Scientist: The target is a putative DNA-binding domain-containing protein from Asticcacaulis, possibly just one domain of it: MSAFHQAFADALAGDTDALSAWVEMSDQPSVAVYRNTIASALVEALETAFPAVVAALGSYNFRQVAAAFARDHYPAHAMLYDYGDGFADWLAGLDALSEMDWLPDLARLDHLRLSVLNAADTAATPPEAFADLSPEVLTHARARLIPSVRLIRFDTTLLSVWEALLTGEAEGLERRPEPETLLVRRVGEGIEFRRLAPDVAAFLTVCTEGGTLGEGAEAAMGCDPTTDLTALFSHVLGLTCLRLSTERDPL

The starting design is a 65-residue minibinder: MSVREEYEEFKRRFQEAARRFLEENPGFENKEFYREFIRKYSIKAFGYAIRFQIEDQEEERRRRR

Co-folded model of the target and the binder:
């Protein structure tokens, strides 16, 4: 009993060799039932975390794929809300699914949605704090997206496919080769998606990479030389999505 | 003159200057000068964005009273 509990604890901590050896030596019906219960819980966690992928594959096929992932990927802790880390990249490596080249991106959007819902509740810098800085200071300032707001870029119109899968509207499943950058934010108990204009996306991308607001403006103009920087910055302030750094913050 | 009228005049002058610069300097040899121009523009553009935000907040407070 003590040896089993230690092998199981080690497996949960990422030592799958110890559990594998124990399982081979203890091929008893009661161990098989316990092992199957754990596998079922991991598959259910993935089904909850990846609803668009479930809709795309169907429940039966998804459960087969999820069970394959779960055999080699144990959770780091008992709370399973982040269990699906690496699932999208793992899907991308499956030859059997290689013709569904958009499927890993569906998984990335599903996972990002969950990450945003679970993100820390940090407030954005209010507009009056920006107003307290001179424009010269502002152009050298750095700002980051608050934890409950994220960017994600796709090479195709993936959001429409994702929405169609979740609503069951098969007739809306048209994926075009038009790049899109999404702002994904928690609003109340839900998620808001917003497609960003290319200049706004360029600006915010520089911010997330640790650039200054002035460097963001340069990127926006480089993307679209007709950009109205005043309108752009006013729009970004209205998004209420940035937190100013007073000094270079450690990441 | 209102802040919005001031902004519209600033925008008109910037767009005219930028258009003229690009017409007179079609080569990429002027990238560093154009980048410096954009940096100076961003300072003023951010200033107008802040002033608009302040005006919008004050207008919202007046409506609530």
């Amino acid at each position: 009993m003590s040896a089993f509990h230690q092998a199981f604890a080690d497996a949960l901590a990422g030592d799958t060799d110890a559990l594998s050896a124990w399982v081979e030596m203890s091929d008893q019906p009661s161990v098989a039932v316990y092992r199957n219960t754990i596998a079922s819980a991991l598959v259910e966690a993935l089904e909850t975390a990846f609803p668009a992928v479930v809709a795309a594959l169907g429940s039966y096929n998804f459960r087969q794929v999820a069970a394959a992932f779960a055999r080699d990927h144990y959770p780091a802790h008992a709370m399973l809300y982040d269990y699906g880390d690496g699932f999208a990249d793992w899907l991308a490596g499956l030859d059997a699914l290689s013709e569904m080249d958009w499927l890993p991106d569906l998984a990335r959007l599903d996972h990002l949605r969950l990450s945003v819902l679970n993100a820390a509740d940090t407030a954005a810098t209010p507009p009056e704090a920006f107003a307290d800085l001179s424009p010269e200071v502002l152009t050298h300032a750095r700002a980051r997206l608050i934890p409950s707001v994220r960017l994600i870029r796709f090479d195709t119109t993936l959001l429409s496919v994702w929405e169609a899968l979740l609503t069951g509207e098969a007739e809306g499943l048209e994926r075009r080769p038009e790049p899109e950058t999404l702002l994904v934010r928690r609003v109340g108990e839900g998620i808001e998606f917003r497609r960003l204009a290319p200049d706004v996306a360029a600006f915010l991308t520089v911010c997330t990479e640790g650039g200054t607001l002035g460097e963001g403006a340069e990127a926006a103009m480089g993307c679209d030389p007709t950009t109205d920087l005043t309108a752009l910055f006013s729009h970004v302030l209205g998004l209420t999505c940035l937190r100013l750094s007073t000094e270079r913050d450690p990441l | 003159m209102s802040v919005r009228e001031e902004y519209e005049e600033f925008k008109r002058r910037f767009q005219e200057a930028a258009r003229r610069f690009l017409e007179e300097n079609p080569g990429f040899e002027n990238k560093e000068f154009y980048r410096e121009f954009i940096r100076k523009y961003s300072i003023k553009a951010f200033g107008y964005a802040i002033r608009f935000q302040i005006e919008d907040q004050e207008e919202e407070r007046r409506r609530r009273r």

Where does it sit?

Colleague: Its second helix lies across a mostly helical site, against the target's nonpolar Leu138, Leu229 and Phe233, while its first helix reaches Asp228 in a loop. Every residue we discuss numbered above 100 is the target's; the rest are the binder's. All structures and binding changes here come from a prediction model, not from measurement.

Scientist: The first candidate is Tyr7Trp with Arg39Trp. Tyr7 hydrogen-bonds to Asp228 and rests on Thr230, while Arg39 grazes Glu218. What happens?

Colleague: It scores far below the starting design, with no reliable placement on the target. Both acidic residues lose a suitable partner to a bulky ring, which may explain it.

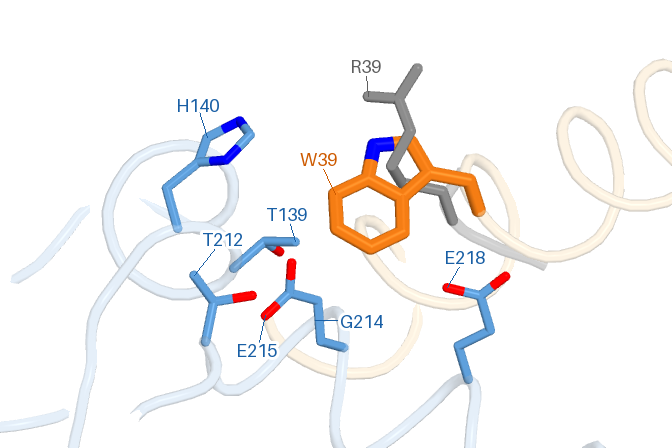
Arg39Trp near Gly214, Glu215 and Glu218, with the old side chain gray, the new one orange and target residues blue. These views use one predicted model apiece and draw its polar contacts as dashes; the text follows the consensus of the predictions, so the two can differ.

Scientist: What about Tyr7Ser, Phe14Met, Phe46Trp and Ala49His? Besides Tyr7's contacts, Phe14 touches Met221, Phe46 sits among Leu138, Thr139, Leu213 and Phe233, and Ala49 meets Phe233 and Ser234.

Colleague: Predicted affinity decreases sharply, and the binder's position becomes uncertain. Serine is probably too short to reach Asp228, and the larger residues at 46 and 49 may crowd Phe233.

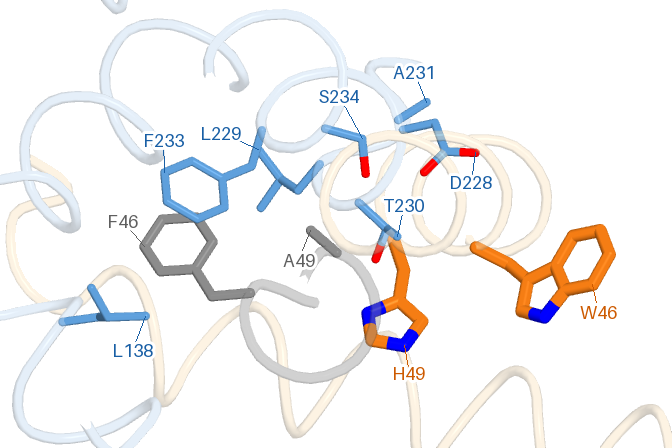
Phe46Trp and Ala49His laid onto the earlier pose, near Leu138, Phe233 and Ser234.

Scientist: Next come Ala18Ile and Tyr48Phe. Ala18 has no stable contact, and Tyr48 only brushes Thr230.

Colleague: The modelled interface improves, making this the running best. Phe48 packs against Thr230, Ile18 just reaches Pro225, and Tyr7 adds packing against Asp228. Dropping the hydroxyl may let the ring settle closer, though either change could be responsible.

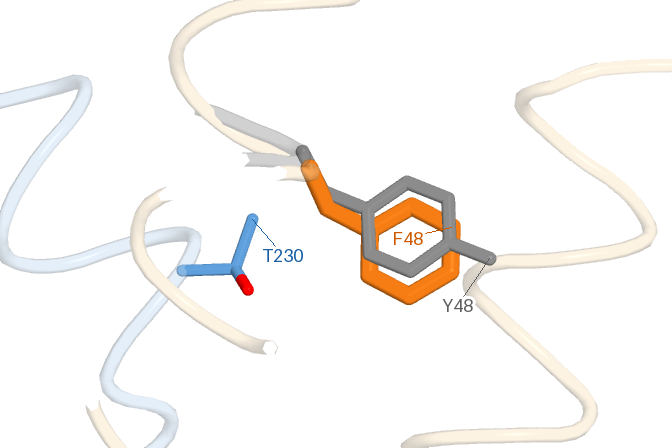
Tyr48Phe beside Thr230.

Scientist: On that design, consider Ala45Val, Gly47Ala, Phe52Ser and Gln57Ser. Ala45 lies against Leu229 and Thr230, hydrogen-bonding to the latter through its backbone. Gly47 skims Pro135, Phe52 contacts Thr230, and Gln57 meets Glu128.

Colleague: This is predicted to weaken binding greatly, leaving no dependable complex. One possibility is that branched valine pushes the helix away where its backbone needs to approach Thr230.

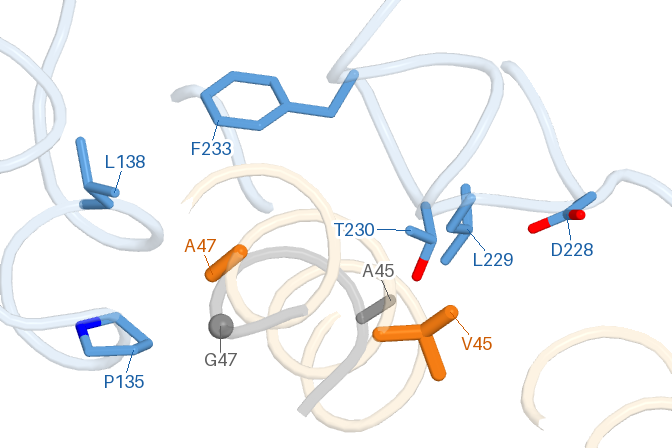
Ala45Val and Gly47Ala laid onto the earlier pose, near Pro135, Leu229 and Thr230.

Scientist: And Gln15Phe, Ile18Val, Ile43Val and Ala49Val? Gln15 and Ile18 lightly touch Thr226 and Pro225 respectively, Ile43 covers Pro135, Glu136 and Thr139, and Ala49 faces Phe233 and Ser234.

Colleague: It scores far below the running best and finds no settled arrangement. As with histidine, valine may be too large for position 49, although three other changes cloud that reading.

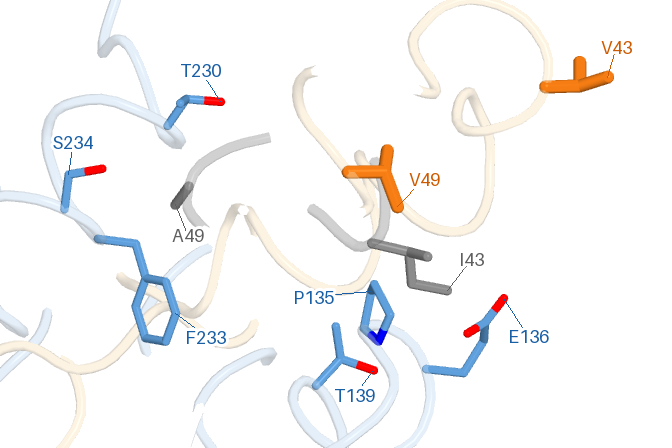
Ile43Val and Ala49Val laid onto the earlier pose, near Pro135, Thr139 and Phe233.

Scientist: Suppose we take Ala49Gly with Gln53His. Ala49 still meets Phe233 and Ser234, and Gln53 rests on Pro127.

Colleague: Predicted affinity decreases. Gly49 makes only glancing contacts, while His53 touches Pro127, Ser234 and Leu237. Ile38, Phe46 and Ile50 gain contacts, but Ile43 loses Glu136, Ile50 loses Leu138 and Gln57 loses Glu128. The helix seems to shift, but these mixed exchanges don't clearly explain the decline.

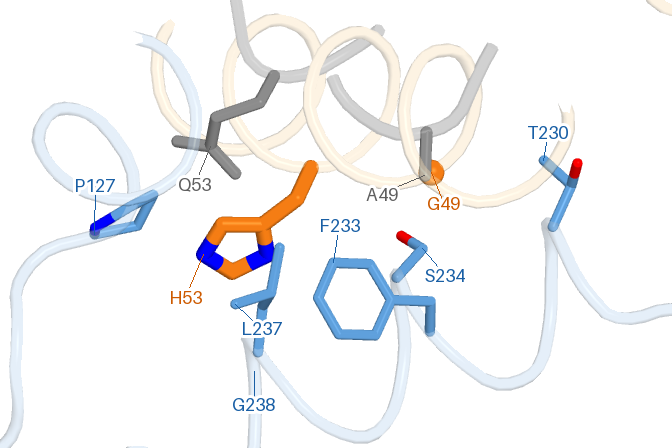
Gln53His and Ala49Gly near Pro127, Phe233, Ser234 and Leu237.

Scientist: How about Tyr7Ser, Phe14Leu, Ile38Val and Ala49His? Tyr7 holds Asp228 and Thr230, Phe14 and Ile38 share Met221, Ile38 also meets Glu218, and Ala49 faces Phe233.

Colleague: The modelled interface deteriorates severely, with no trustworthy docking. Ser7 and His49 also appeared together in an earlier large drop, so suspicion falls on them, though less coverage of Met221 could contribute.

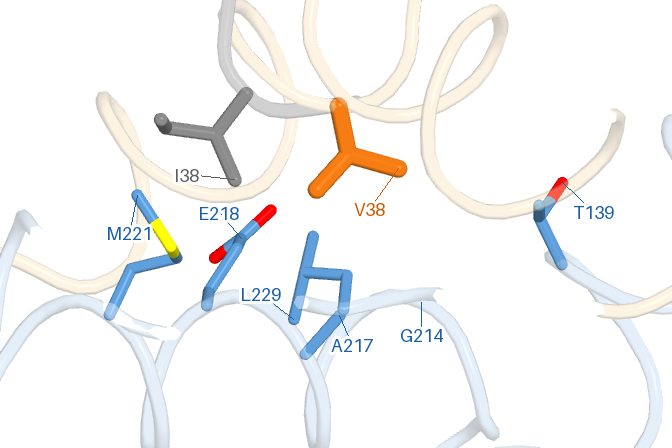
Ile38Val laid onto the earlier pose, near Ala217, Glu218 and Met221.

Scientist: Then there is Gln15Tyr with Phe48Tyr. Gln15 grazes Thr226, and Phe48 packs against Thr230.

Colleague: It scores below the running best. Tyr15 hydrogen-bonds to the Thr227 backbone and Ser42 to Thr139, but Tyr48 hardly reaches Thr230 and Gln57 loses Glu128. This fits a preference for phenylalanine at 48, and shows that added hydrogen bonds don't guarantee a gain.

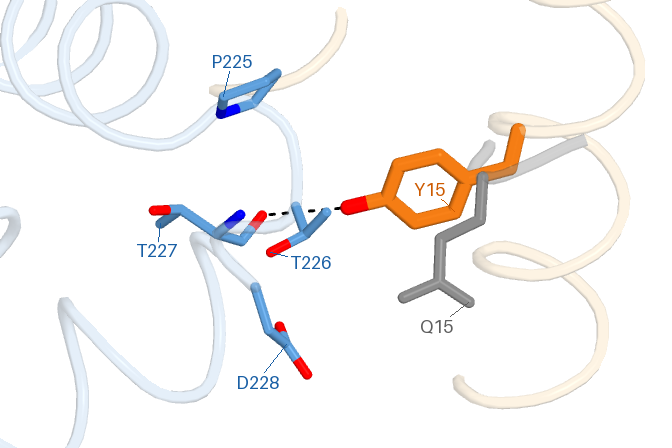
Gln15Tyr beside Pro225, Thr226, Thr227 and Asp228.

Scientist: Another candidate combines Phe28Gly, Ser42Ala, Phe46Leu and Ala49Gly. Phe28, in a loop, has no lasting target contact, and Ser42 skims Thr139, Ala217 and Leu229. Phe46 sits among Leu138, Thr139, Leu213 and Phe233, with Ala49 also on Phe233.

Colleague: This is predicted to strengthen binding and becomes the running best. Gly28 and Ala42 leave their contacts unchanged, Leu46 keeps Leu138 and Phe233, and Gly49 touches only lightly. Ile50 gains Phe233 and Leu237, and Gln53 hydrogen-bonds to Ser234. Smaller side chains may let the helix nestle closer. Gly49 accompanied a decline earlier, so its neighbours probably matter.

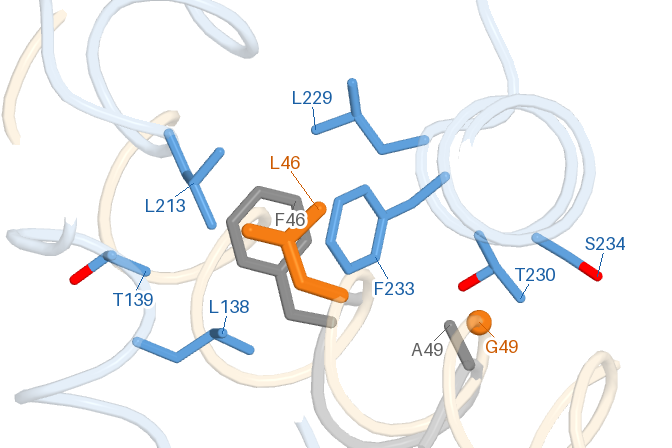
Phe46Leu and Ala49Gly near Leu138, Leu213, Phe233 and Ser234.

Scientist: From there, what of Phe10Met, Gly47Ser, Gln53His and Gln57Leu? Phe10 brushes Thr230 and Gly47 brushes Leu138. Gln53 bonds to Ser234 and contacts Leu237 and Gly238, while Gln57 rests on Pro127.

Colleague: Predicted affinity increases, so all four are carried forward. Ser47 packs against Pro135, His53 bridges Pro127 and Leu237, and Leu46 trades Leu138 for Leu213. Met10 and Leu57 touch only faintly. The new packing may outweigh the lost hydrogen bond. Gly49 and His53, unfavorable together before, now coexist, perhaps because position 46 is smaller.

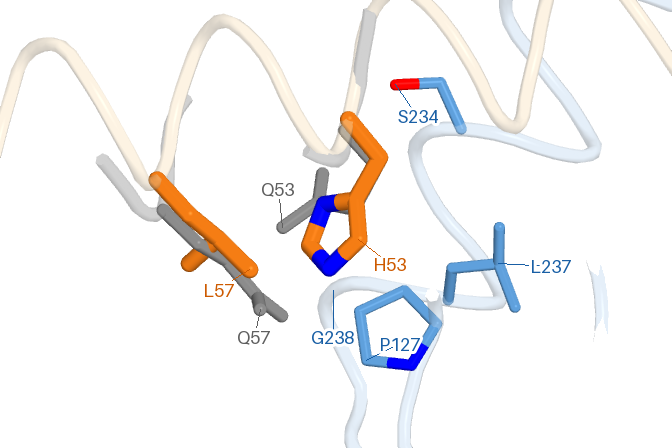
Gln53His and Gln57Leu near Pro127, Ser234 and Leu237.

Scientist: Now take Ile50Val and Phe52Ile. Ile50 is surrounded by Phe130, Ala131, Leu138, Phe233 and Leu237, and Phe52 leans on Thr230.

Colleague: It scores above the running best and replaces it. Val50 keeps all those partners except Leu138, and Ile52 merely skirts Thr230 and Ser234. Ala45 loses its packing on Thr230, but Tyr41 gains a hydrogen bond to the Thr227 backbone and His53 reaches Ser234. Trimming bulk may again improve how the whole helix sits.

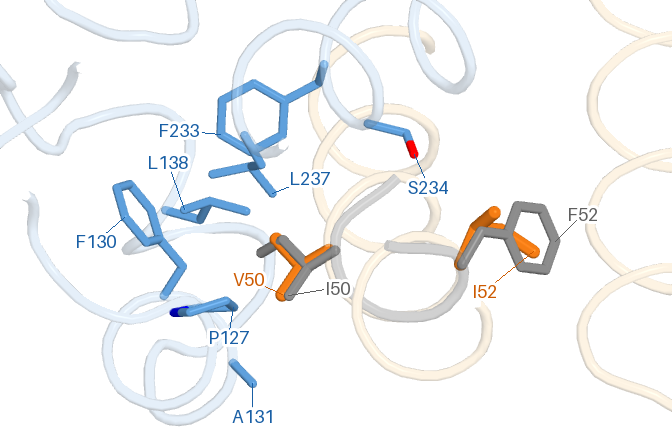
Ile50Val and Phe52Ile near Phe130, Ala131, Phe233 and Leu237.

Scientist: What do Tyr34Val and Leu57Phe do? Tyr34 is in slight contact with Pro225, as Leu57 is with Pro127.

Colleague: The modelled interface deteriorates sharply. Neither new residue keeps a stable contact. Phe14 picks up Met221, but Tyr41 loses it, Leu22 leaves Pro225, and Gln15 loses a hydrogen bond to the Thr226 backbone. Tyr34 may support the binder residues that grip this loop, despite touching little itself.

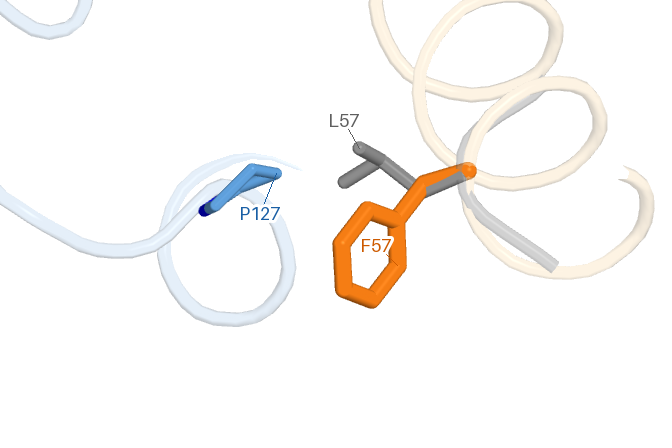
Leu57Phe beside Pro127.

Scientist: Consider Tyr41Val, Leu46Gln, Phe48Met and Gly49Gln. Tyr41 lies on Met221 and Leu229 and bonds to the backbones of Thr227 and Leu229. Leu46 meets Leu213, Ala217 and Phe233, Phe48 meets Thr230, and Gly49 skims Thr230, Ser234 and Leu237.

Colleague: Predicted affinity decreases steeply, and no convincing complex forms. Valine cannot make Tyr41's side-chain hydrogen bonds, Gln46 puts a polar group in a nonpolar patch, and Gln49 adds bulk. Any of these could be responsible.

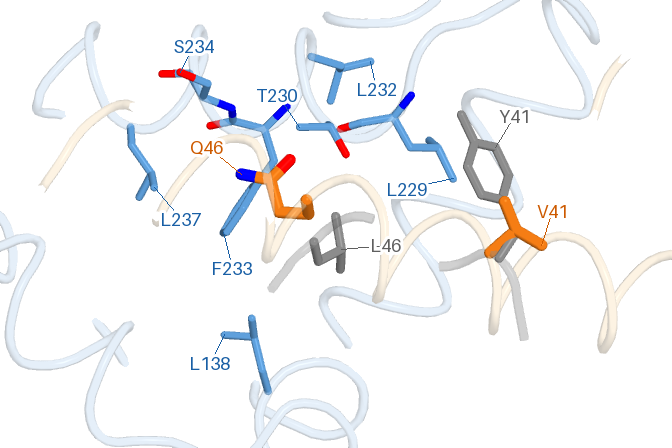
Leu46Gln and Tyr41Val laid onto the earlier pose, near Leu138, Leu229 and Phe233.

Scientist: And Ile18Phe, Ala45Thr, Gly49Asn and His53Leu? Ile18 grazes Met221 and Pro225, and Ala45 touches Leu229 and bonds to Thr230. Gly49 lies by Ser234, and His53 spans Pro127, Ser234 and Leu237.

Colleague: It scores far below the running best, with its placement unresolved. Both 45 and 49 grow where the helix runs close to the target, so crowding is plausible.

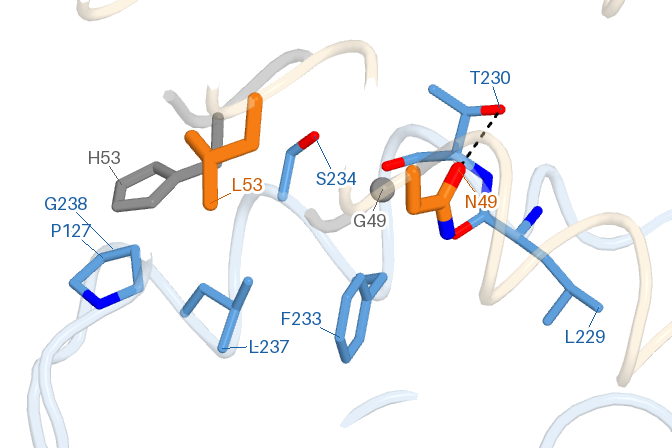
His53Leu and Gly49Asn near Pro127, Ser234 and Leu237.

Scientist: What about Ile18Leu, Leu22Trp, Ala45Val and His53Tyr? Leu22 rests on Pro225, and the other three have the contacts just described.

Colleague: This is predicted to weaken binding greatly, again without a credible docked structure. Every branched replacement for Ala45 has accompanied such a result, though the large rings at 22 and 53 might also clash.

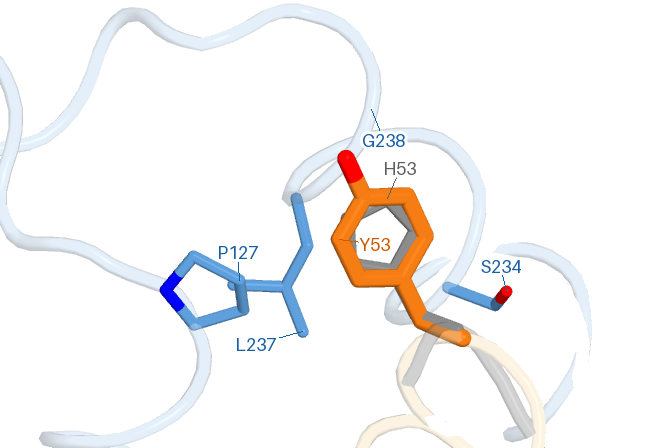
His53Tyr near Pro127, Ser234, Leu237 and Gly238.

Scientist: Next are Leu22Phe, Ile38Leu, Ile52Tyr and Leu57Lys. Leu22 contacts Pro225, and Ile38 contacts Glu218 and Met221. Ile52 brushes Thr230 and Ser234, and Leu57 brushes Pro127.

Colleague: The modelled interface deteriorates badly. Phe22 and Lys57 make no lasting contact, Leu38 keeps only Met221, and Tyr52 just grazes Ser234. Leu46 gains Thr139 and His53 bonds to the Ser234 backbone, but Gln15 and Tyr41 lose their hydrogen bonds to the target's backbone. That loosened grip around the loop probably outweighs the gains.

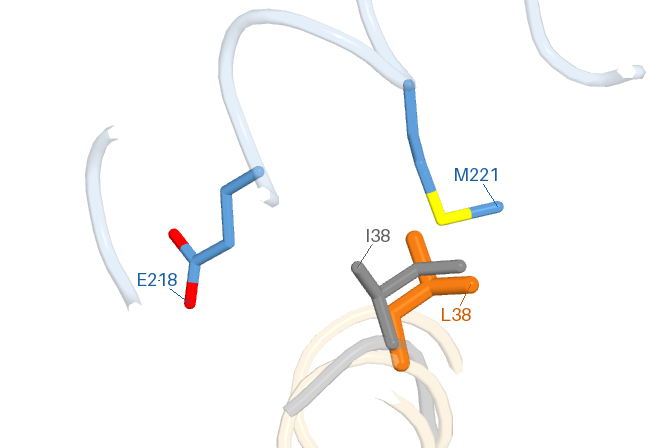
Ile38Leu beside Glu218 and Met221.

Scientist: How do Tyr7Met and Ile43Val fare? Tyr7 bonds to Asp228 and touches Thr230, while Ile43 covers Pro135, Glu136 and Thr139.

Colleague: Predicted affinity decreases. Val43 retains the same partners, but Met7 keeps only Thr230, and the bonds from Gln15 to Thr226 and Tyr41 to Thr227 disappear. Losing the tyrosine's hold on Asp228 seems the likelier cause.

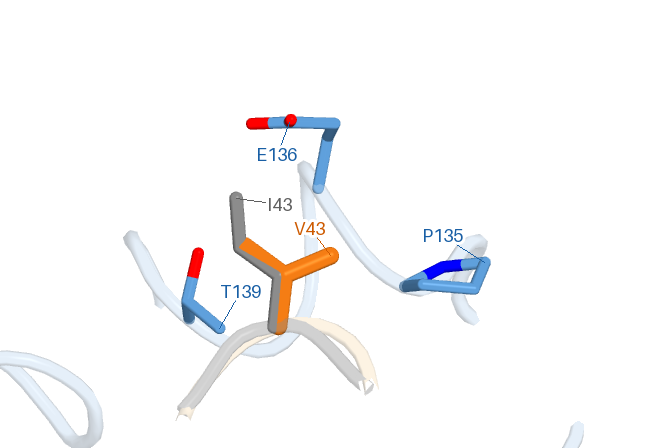
Ile43Val near Pro135, Glu136 and Thr139.

Scientist: And Tyr7Pro, Ile43Ser, Val50Phe and His53Ile? Tyr7 and Ile43 sit as before, Val50 contacts Phe130, Ala131, Phe233 and Leu237, and His53 spans Pro127, Ser234 and Leu237.

Colleague: It scores far below the running best, with no well-defined binding position. Proline removes the Asp228 hydrogen bond and may disturb the first helix, serine offers less packing, and phenylalanine may overfill the space at 50.

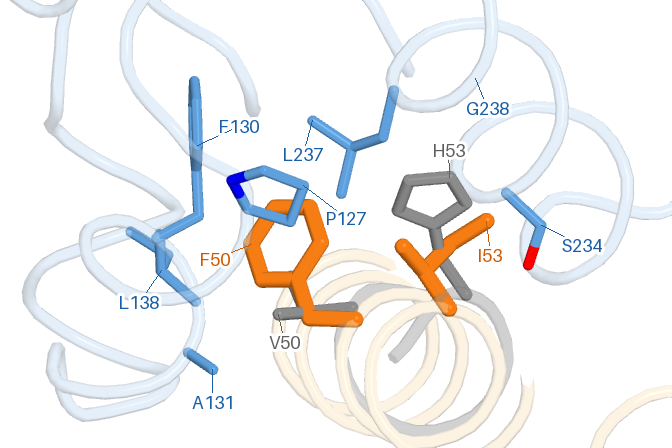
Val50Phe and His53Ile near Pro127, Phe130, Ala131 and Leu237.

Scientist: Which design comes out best overall?

Colleague: The one completed by Ile50Val and Phe52Ile, which scores far above the start and has a confidently modelled interface: MSVREEYEEMKRRFQEAIRRFLEENPGGENKEFYREFIRKYAIKALSFGVRIHIEDLEEERRRRR

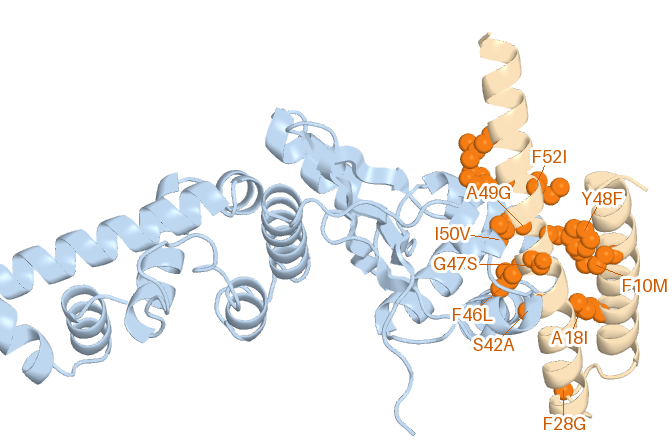
The whole final complex, with the target pale blue, the binder pale orange and side chains that differ from the start as orange spheres.

Scientist: So what does this target want from a binder?

Colleague: The predictions favor a close-fitting helix with polar anchors alongside, though changes always came in groups, so individual preferences are inferred. Along that helix, they favor moderate nonpolar side chains: Ile43 over Pro135 and Thr139, Leu46 against Leu213 and Phe233, and Val50 between Phe130 and Leu237. Positions 45 and 49 are best kept tiny, here alanine and glycine. Ser47 meets Pro135, Phe48 rests on Thr230, and His53 bridges Pro127 and Leu237.

Around the target's loop, they favor Tyr7 and Lys11 pairing with Asp228, and Gln15 and Tyr41 hydrogen-bonding to the backbone, with Leu22 on Pro225 and Ile38 on Met221. Arg35 and Arg39 supply positive charge for Glu218.

They disfavor replacing the tyrosines at 7 and 41, adding bulk at 45, 46, 49 or 50, and placing polar groups in the nonpolar patch. Even lightly touching residues such as Tyr34 deserve care, because the predicted gains seem to depend on how the whole binder sits.